Mutating a nanobody against an Ichthyophthirius multifiliis Alba-like protein

The target was the DNA/RNA-binding protein Alba-like domain-containing protein of Ichthyophthirius multifiliis, possibly a single domain of it.

Target sequence: MSEQQQNQRQQHNSSTINVSRTTTSRTIQTRIKGALNHHEKVTVSGIGSAVENVVQSVAELQQKKLVVIAKTTTNLANQQSQRQSHQLLVELTRGEEFKLGGNQQQEQN

Starting nanobody, numbered sequentially along the chain: QVQLQESGGGLVQAGGSLRLSCAASGSNSPFLVAGWYRQAPGKQREFVAISLLEAIIYAGSVKGRFTISRDNAKNTVYLQMNSLEPEDTAVYYCNVWVGGNRYWGQGTQVTVSA

Co-folded model of the target and the binder:
Amino acid sequence: MSEQQQNQRQQHNSSTINVSRTTTSRTIQTRIKGALNHHEKVTVSGIGSAVENVVQSVAELQQKKLVVIAKTTTNLANQQSQRQSHQLLVELTRGEEFKLGGNQQQEQN
Amino acid sequence: QVQLQESGGGLVQAGGSLRLSCAASGSNSPFLVAGWYRQAPGKQREFVAISLLEAIIYAGSVKGRFTISRDNAKNTVYLQMNSLEPEDTAVYYCNVWVGGNRYWGQGTQVTVSA
Repeated sequence: MSEQQQNQRQQHNSSTINVSRTTTSRTIQTRIKGALNHHEKVTVSGIGSAVENVVQSVAELQQKKLVVIAKTTTNLANQQSQRQSHQLLVELTRGEEFKLGGNQQQEQN
Repeated sequence: QVQLQESGGGLVQAGGSLRLSCAASGSNSPFLVAGWYRQAPGKQREFVAISLLEAIIYAGSVKGRFTISRDNAKNTVYLQMNSLEPEDTAVYYCNVWVGGNRYWGQGTQVTVSA
């Protein structure tokens, strides 16, 4: 396989959503649902104060059975700065209530 | 429906330890998320420790000194606080996600004297 084909396949299988402290739970949930229409796995990442919004968003989607939490990972970020921050990464797949194309089918205008 | 009962706060000398407990009643489901937050006078509330399934995140200021744990059979989350410093003085709040809803405890005071 060519390098171009390998790069395209990597982009199709997963997606990463980086969350800032100001990204709302509603926005995070919309981005997760949109990405799960195109990727089998979506990873949501937040650092420091953004971790709360990641946790809230994932918890709400799981309660609605729209996602399954496949893996959680923690890392240390900003280790060279005076302020260390924890990074949370949550890998998600589609839950039993997730409907492919649902967000894209509702409206054209 | 879900009620949280916090315990274990109090006054302790610097270098000492306390163990906070937070027990949930009124739910048959295990916690999806369990965490501890704190708020010192004149400051914003900050997370101290959060557990999402197997992932545990600590605030940098408490890493290595505090340990969150759960007993899912008892619907209880704990915070073991060691090597306490005066800067740890705050009201500590339990926070859980269970049964699709988020619940907060009423808070327990922790005071660390020099």

All structures and effects on binding described here were computed predictions, not measurements.

The first variant changed the binder's Leu32 to Met, Ile57 to Thr and Tyr58 to Phe. Its predicted affinity was greatly diminished versus the parent sequence, here the starting nanobody. In the parent, Leu32 in CDR1 lay against the target's Ala59 and Gln62. In CDR2, Ile57 rested on target strand residues Thr74, His86 and Leu88, and Tyr58 made a backbone hydrogen bond to that histidine. The variant could not be placed reliably on the target, so no individual mutation could be blamed.

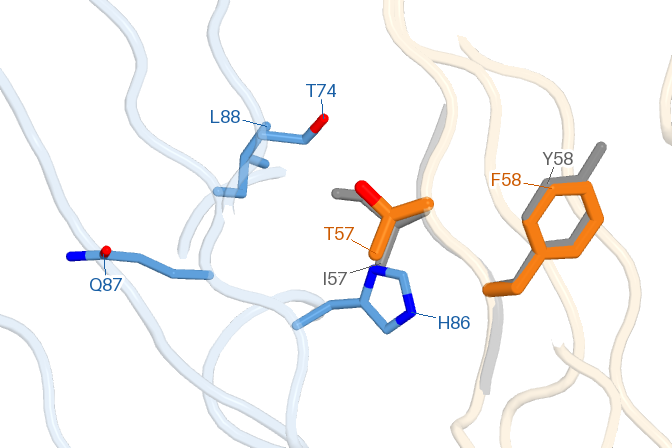
Ile57 to Thr and Tyr58 to Phe, laid onto the parent's pose near target Thr74, His86 and Leu88, with old side chains gray, new ones orange and target residues blue. Each close-up shows one of several predicted models, with close polar atoms joined by dashes; a bond that most other predictions lack is treated as absent in the text.

With Leu32 to Val, Ile57 to Thr and Tyr58 to Ile in place, the binder was predicted to underperform the parent sequence by a wide margin. Again no dependable binding geometry emerged. Both variants put threonine's hydroxyl where isoleucine had touched the target's Leu88, a plausible liability, though both also altered binder positions 32 and 58.

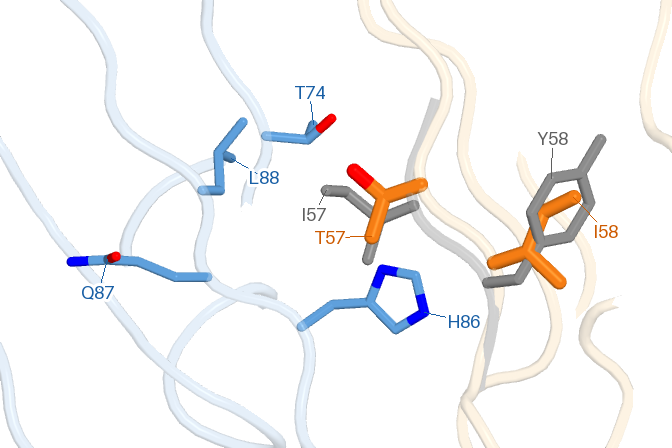
Ile57 to Thr and Tyr58 to Ile, laid onto the parent's pose near target Thr74, His86 and Leu88.

Under Leu52 to Ile, Leu53 to Gly and Trp97 to Tyr, modelled affinity went down. The binder's residue 52 moved from the target's Thr72 to its Ile69, which Leu53 had covered and glycine no longer touched. In CDR3, Trp97 had spanned target helix residues Gln56, Ala59 and Glu60, whereas tyrosine reached only the alanine. Lost packing in either loop could have been responsible.

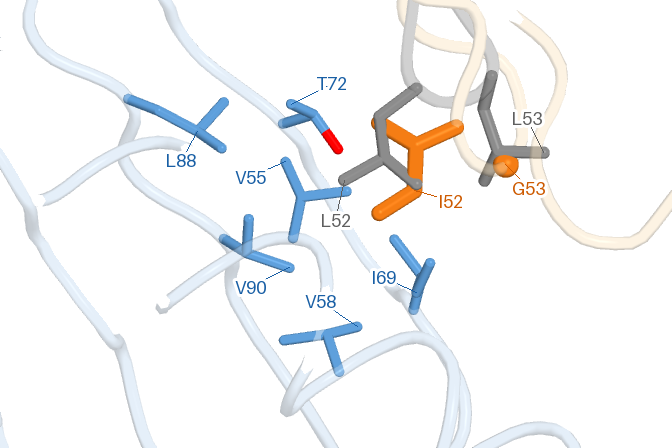
Leu52 to Ile and Leu53 to Gly beside target Val55, Ile69 and Thr72.

With Leu32 to Asp, Tyr58 to Ser and Arg102 to Ser, the binder was expected to bind much less avidly. The complex was too uncertain to assign new contacts. A charge replacing the leucine against the target's Ala59 may have been costly, although the binder also gave up its tyrosine near the target's His86 and a CDR3 arginine that grazed the target's Gln56.

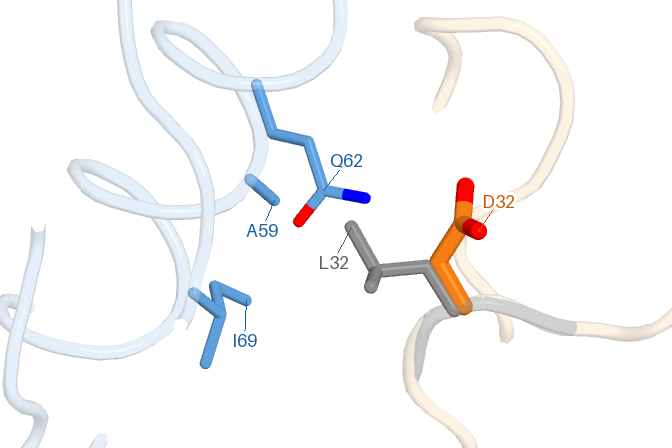
Leu32 to Asp, laid onto the parent's pose near target Ala59, Gln62 and Ile69.

Carrying Leu52 to Trp, Ile57 to Tyr and Tyr58 to Ser, the binder plausibly bound worse, by prediction. Trp52 traded the target's Thr72 for a hydrophobic patch of Val55, Val58, Ile69 and Val90. Tyr57 kept target Thr74 and Leu88 and reached Val51, but neither it nor Ser58 held the target's His86. The binder's Arg102 gained a salt bridge to target Glu52, while its Leu32 left target Gln62. The added contacts apparently did not offset the losses.

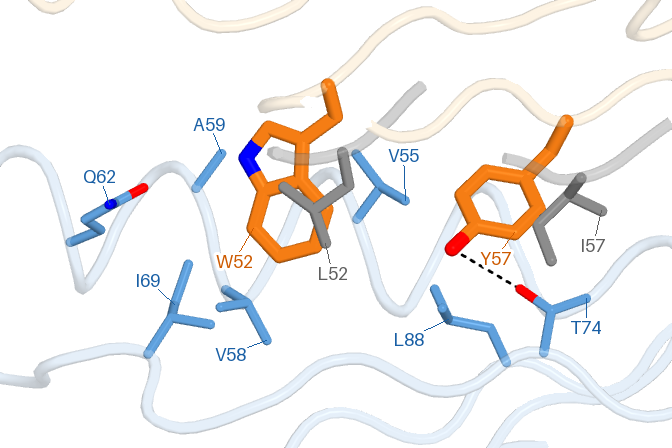
Leu52 to Trp and Ile57 to Tyr among target Val55, Val58, Ile69, Thr74 and Leu88.

The variant with Leu53 to Arg, Ile57 to Val and Tyr58 to Asn probably bound better, as modelled, and became the parent sequence. Arg53 still lay on the target's Ile69 and added a hydrogen bond to its backbone. Val57 kept target His86 and Leu88 while exchanging Thr74 for Val51, and Asn58 leaned on His86 without the earlier backbone bond. The binder's Leu52 also reached target Val90. Valine resembles threonine in shape but lacks the hydroxyl, which may have suited this largely nonpolar spot, though its contribution was not isolated.

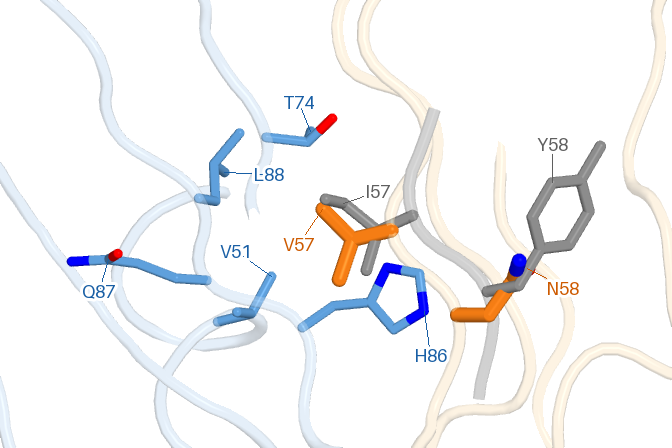
Ile57 to Val and Tyr58 to Asn near target Val51, His86 and Leu88.

After Ala55 to Tyr, predicted affinity was sharply diminished versus the parent sequence. The small CDR2 alanine had sat against the target's Thr72, whereas tyrosine lay on Ile69 and the binder shifted. Its framework residues Glu46 and Phe47 picked up target His86, but its Leu32, Phe47 and Ile50 lost target Gln62, Gly48 and Glu52, respectively. The ring was probably too bulky for the alanine's place.

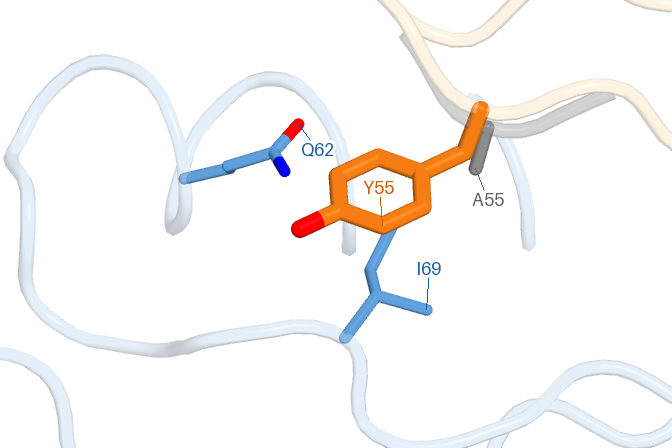
Ala55 to Tyr near target Gln62 and Ile69, with the old binder laid onto the new pose.

With Asn58 to Leu in place, the binder was predicted to underperform the parent sequence. Leucine kept the packing on the target's His86 and restored the backbone hydrogen bond, and the binder's Lys63 reached target Leu76. These gains did not explain the decline.

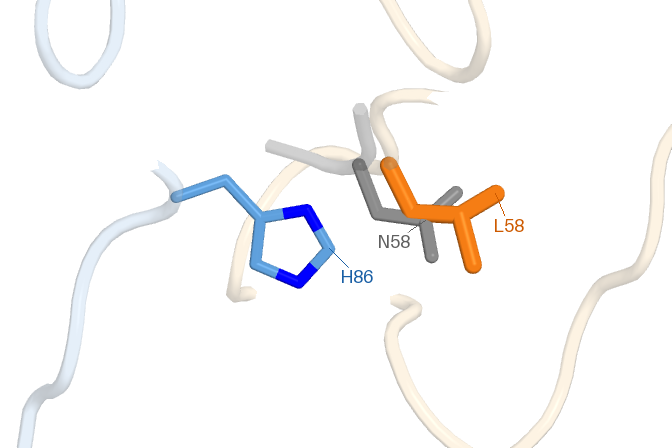
Asn58 to Leu beside target His86.

Under Gly100 to Leu, computed affinity went down. The CDR3 glycine had only brushed the target's Gln63. Leucine settled against it, but the binder's Leu52 lost target Val90. Covering a polar side chain may have been a poor exchange for a hydrophobic contact, or the loop may have needed glycine's flexibility.

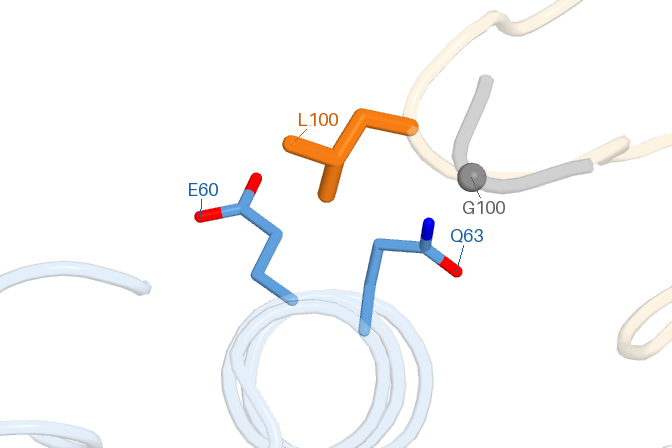
Gly100 to Leu near target Glu60 and Gln63.

With Ser29 to Glu, Arg53 to Leu and Trp97 to Asn, the binder was expected to bind more avidly, and this variant became the parent sequence. Binder position 29 had no lasting target contact before or after. Leu53 gave up the hydrogen bond to the target's Ile69 but stayed against it. Asn97 only skimmed the target helix that tryptophan had covered. Elsewhere, the binder's Tyr37 hydrogen-bonded to target Glu52, its Leu52 reached target Val55 and its Arg102 lay on target Gln56, while its Ile50 and Asn58 loosened from target Glu52 and His86, respectively. Removing the large ring may have let neighbors settle closer, but the mutations were not tested separately.

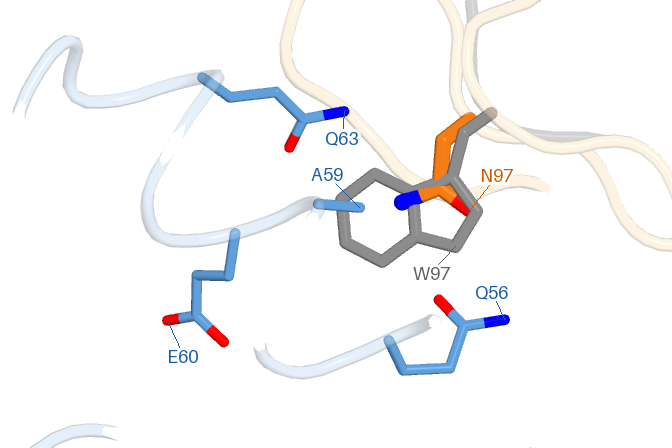
Trp97 to Asn near target Gln56, Ala59, Glu60 and Gln63.

Carrying Leu32 to Gly, Leu52 to Arg and Ala55 to Pro, the binder was predicted to bind far worse. It adopted a different pose, in which Gly32 and Pro55 had no consistent target contact. Arg52 merely grazed the target's Gln62, abandoning the Val55, Ile69 and Val90 patch that leucine had occupied. Burying a charge there would be unfavorable, although the glycine and proline could also have reshaped their loops.

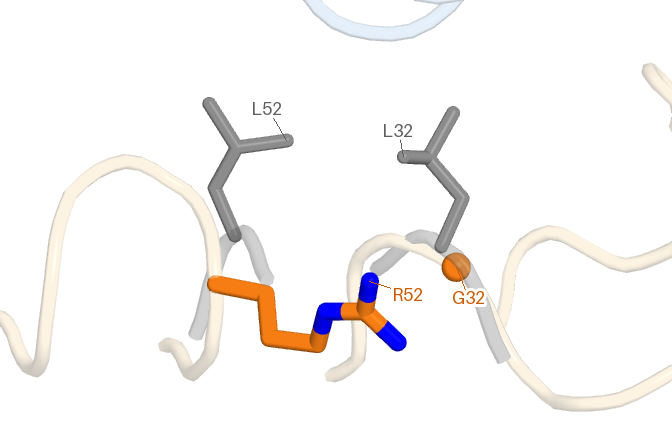
Leu52 to Arg and Leu32 to Gly, with the old binder laid onto the new pose and no target residue close enough to draw.

The variant with Asn58 to Ser, Asn101 to Thr and Arg102 to Tyr probably bound much worse, as modelled. Ser58 made a backbone hydrogen bond to the target's His86, and Thr101 lost a faint contact with target Gln63. Tyr102 stayed on target Gln56 and bonded to its backbone, but could not replace the arginine's salt bridge with target Glu52. That missing charge pair was a plausible cause.

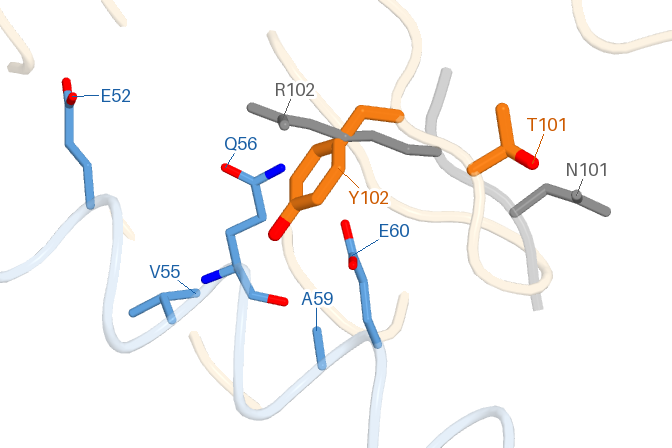
Arg102 to Tyr and Asn101 to Thr near target Glu52, Gln56 and Glu60.

After Ile56 to Thr, Asn58 to Tyr and Arg102 to Asn, predicted affinity was greatly diminished versus the parent sequence. Binder position 56 remained marginal near the target's Thr74, and Tyr58 pressed on target His86. Asn102 lost both of the arginine's partners, target Glu52 and Gln56. The binder's Ile50 regained target Glu52, but its Tyr37 lost the hydrogen bond there and its Ala55 left target Thr72. Suspicion again fell on removing the arginine.

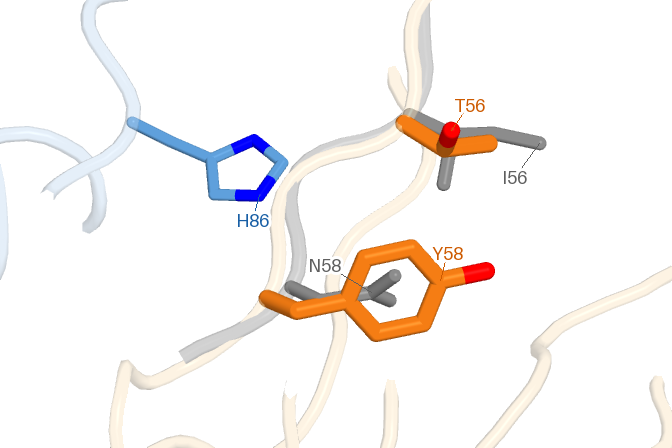
Asn58 to Tyr and Ile56 to Thr near target His86.

With Leu32 to Ile, Leu52 to Tyr and Gly100 to Gln in place, the binder was predicted to underperform the parent sequence badly. Ile32 slid from the target's Ala59 and Gln62 to Gln63, which Gln100, like glycine, scarcely met. Tyr52 kept target Ile69, reached Val58 and Ala59 and hydrogen-bonded to Gln62, but left Val55 and Val90. As with tryptophan, a ring may have fitted this patch less well than leucine, though neither was tested alone.

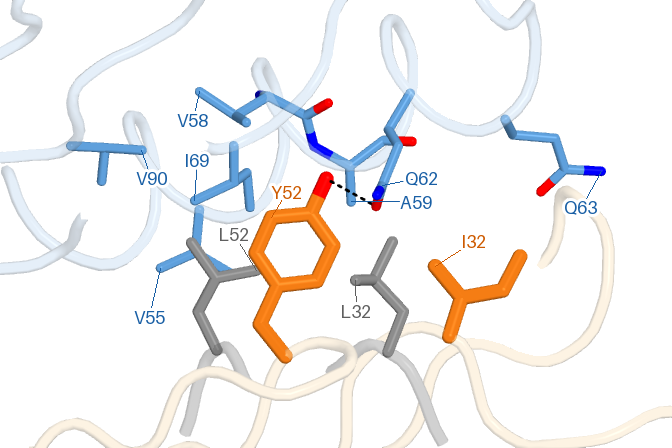
Leu52 to Tyr and Leu32 to Ile among target Val55, Val58, Gln62, Gln63 and Ile69.

Under Asn58 to Tyr alone, modelled affinity went down. Where asparagine had hardly touched the target's His86, tyrosine packed against it and made a backbone hydrogen bond. The binder's Ile50 regained target Glu52, but its Tyr37 again lost the hydrogen bond to that glutamate, a possible cost. The decline was smaller than when Thr56 and Asn102 came too, suggesting that one or both had added a penalty.

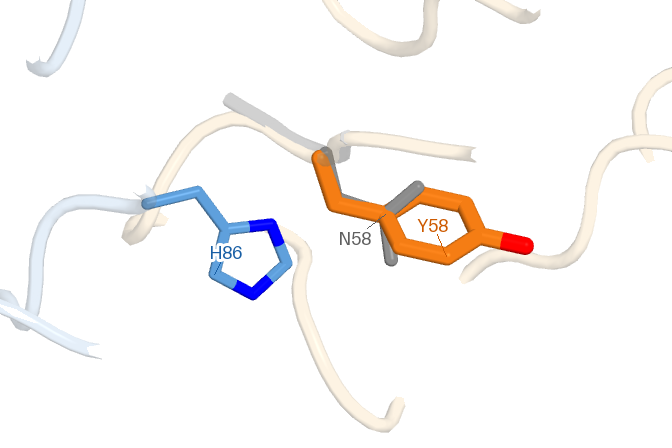
Asn58 to Tyr beside target His86.

With Glu54 to Gly, the binder was expected to bind more avidly, and the mutation was kept. The CDR2 glutamate had hydrogen-bonded to the target's Thr72, whereas glycine made no lasting contact and the pose shifted. The binder's Val33 took over target Ala59 from Leu32, its Arg45 formed a salt bridge with target Glu52 as Tyr37's hydrogen bond disappeared, and its Phe47 moved from target Gly48 to Val51. A more flexible, less charged loop may have let the framework seat better.

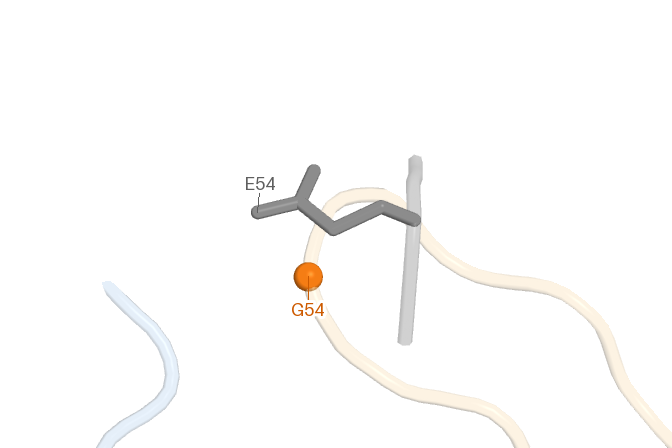
Glu54 to Gly, with the old binder laid onto the new pose and no target residue close enough to draw.

This variant was the best overall, with a confidently modelled interface and far better predicted binding than the start. It carried Ser29 to Glu, Glu54 to Gly, Ile57 to Val, Tyr58 to Asn and Trp97 to Asn.

Final sequence: QVQLQESGGGLVQAGGSLRLSCAASGSNEPFLVAGWYRQAPGKQREFVAISLLGAIVNAGSVKGRFTISRDNAKNTVYLQMNSLEPEDTAVYYCNVNVGGNRYWGQGTQVTVSA

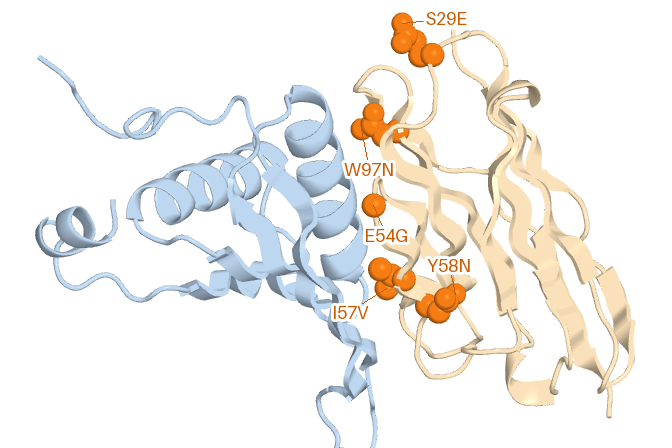
The whole final complex, with the target pale blue, the binder pale orange and side chains that differ from the start as orange spheres.

Overall, the predictions favored a nonpolar core on the binder: Val33, Ile50 and Leu52 on the target's Val55, Leu52 and Ala55 on its Ile69, and Val57 and Phe47 on its Leu88. Around this core they favored polar partners for the target's helix, with Arg45 pairing with target Glu52, Arg102 now pairing with target Glu60, and Asn95 and Asn97 hydrogen-bonding to target Gln56. Framework residues Glu46 and Ser61 supplied hydrogen bonds to the target's His86.

Single mutations favored glycine over glutamate at binder position 54 and argued against tyrosine at 55, leucine or tyrosine at 58 and leucine at 100. Every variant replacing Leu32, Leu52 or Arg102 was also predicted to bind worse, though always with other mutations present. The predictions thus favored keeping those residues, using modest side chains in CDR2 and avoiding bulk added merely to gain a contact.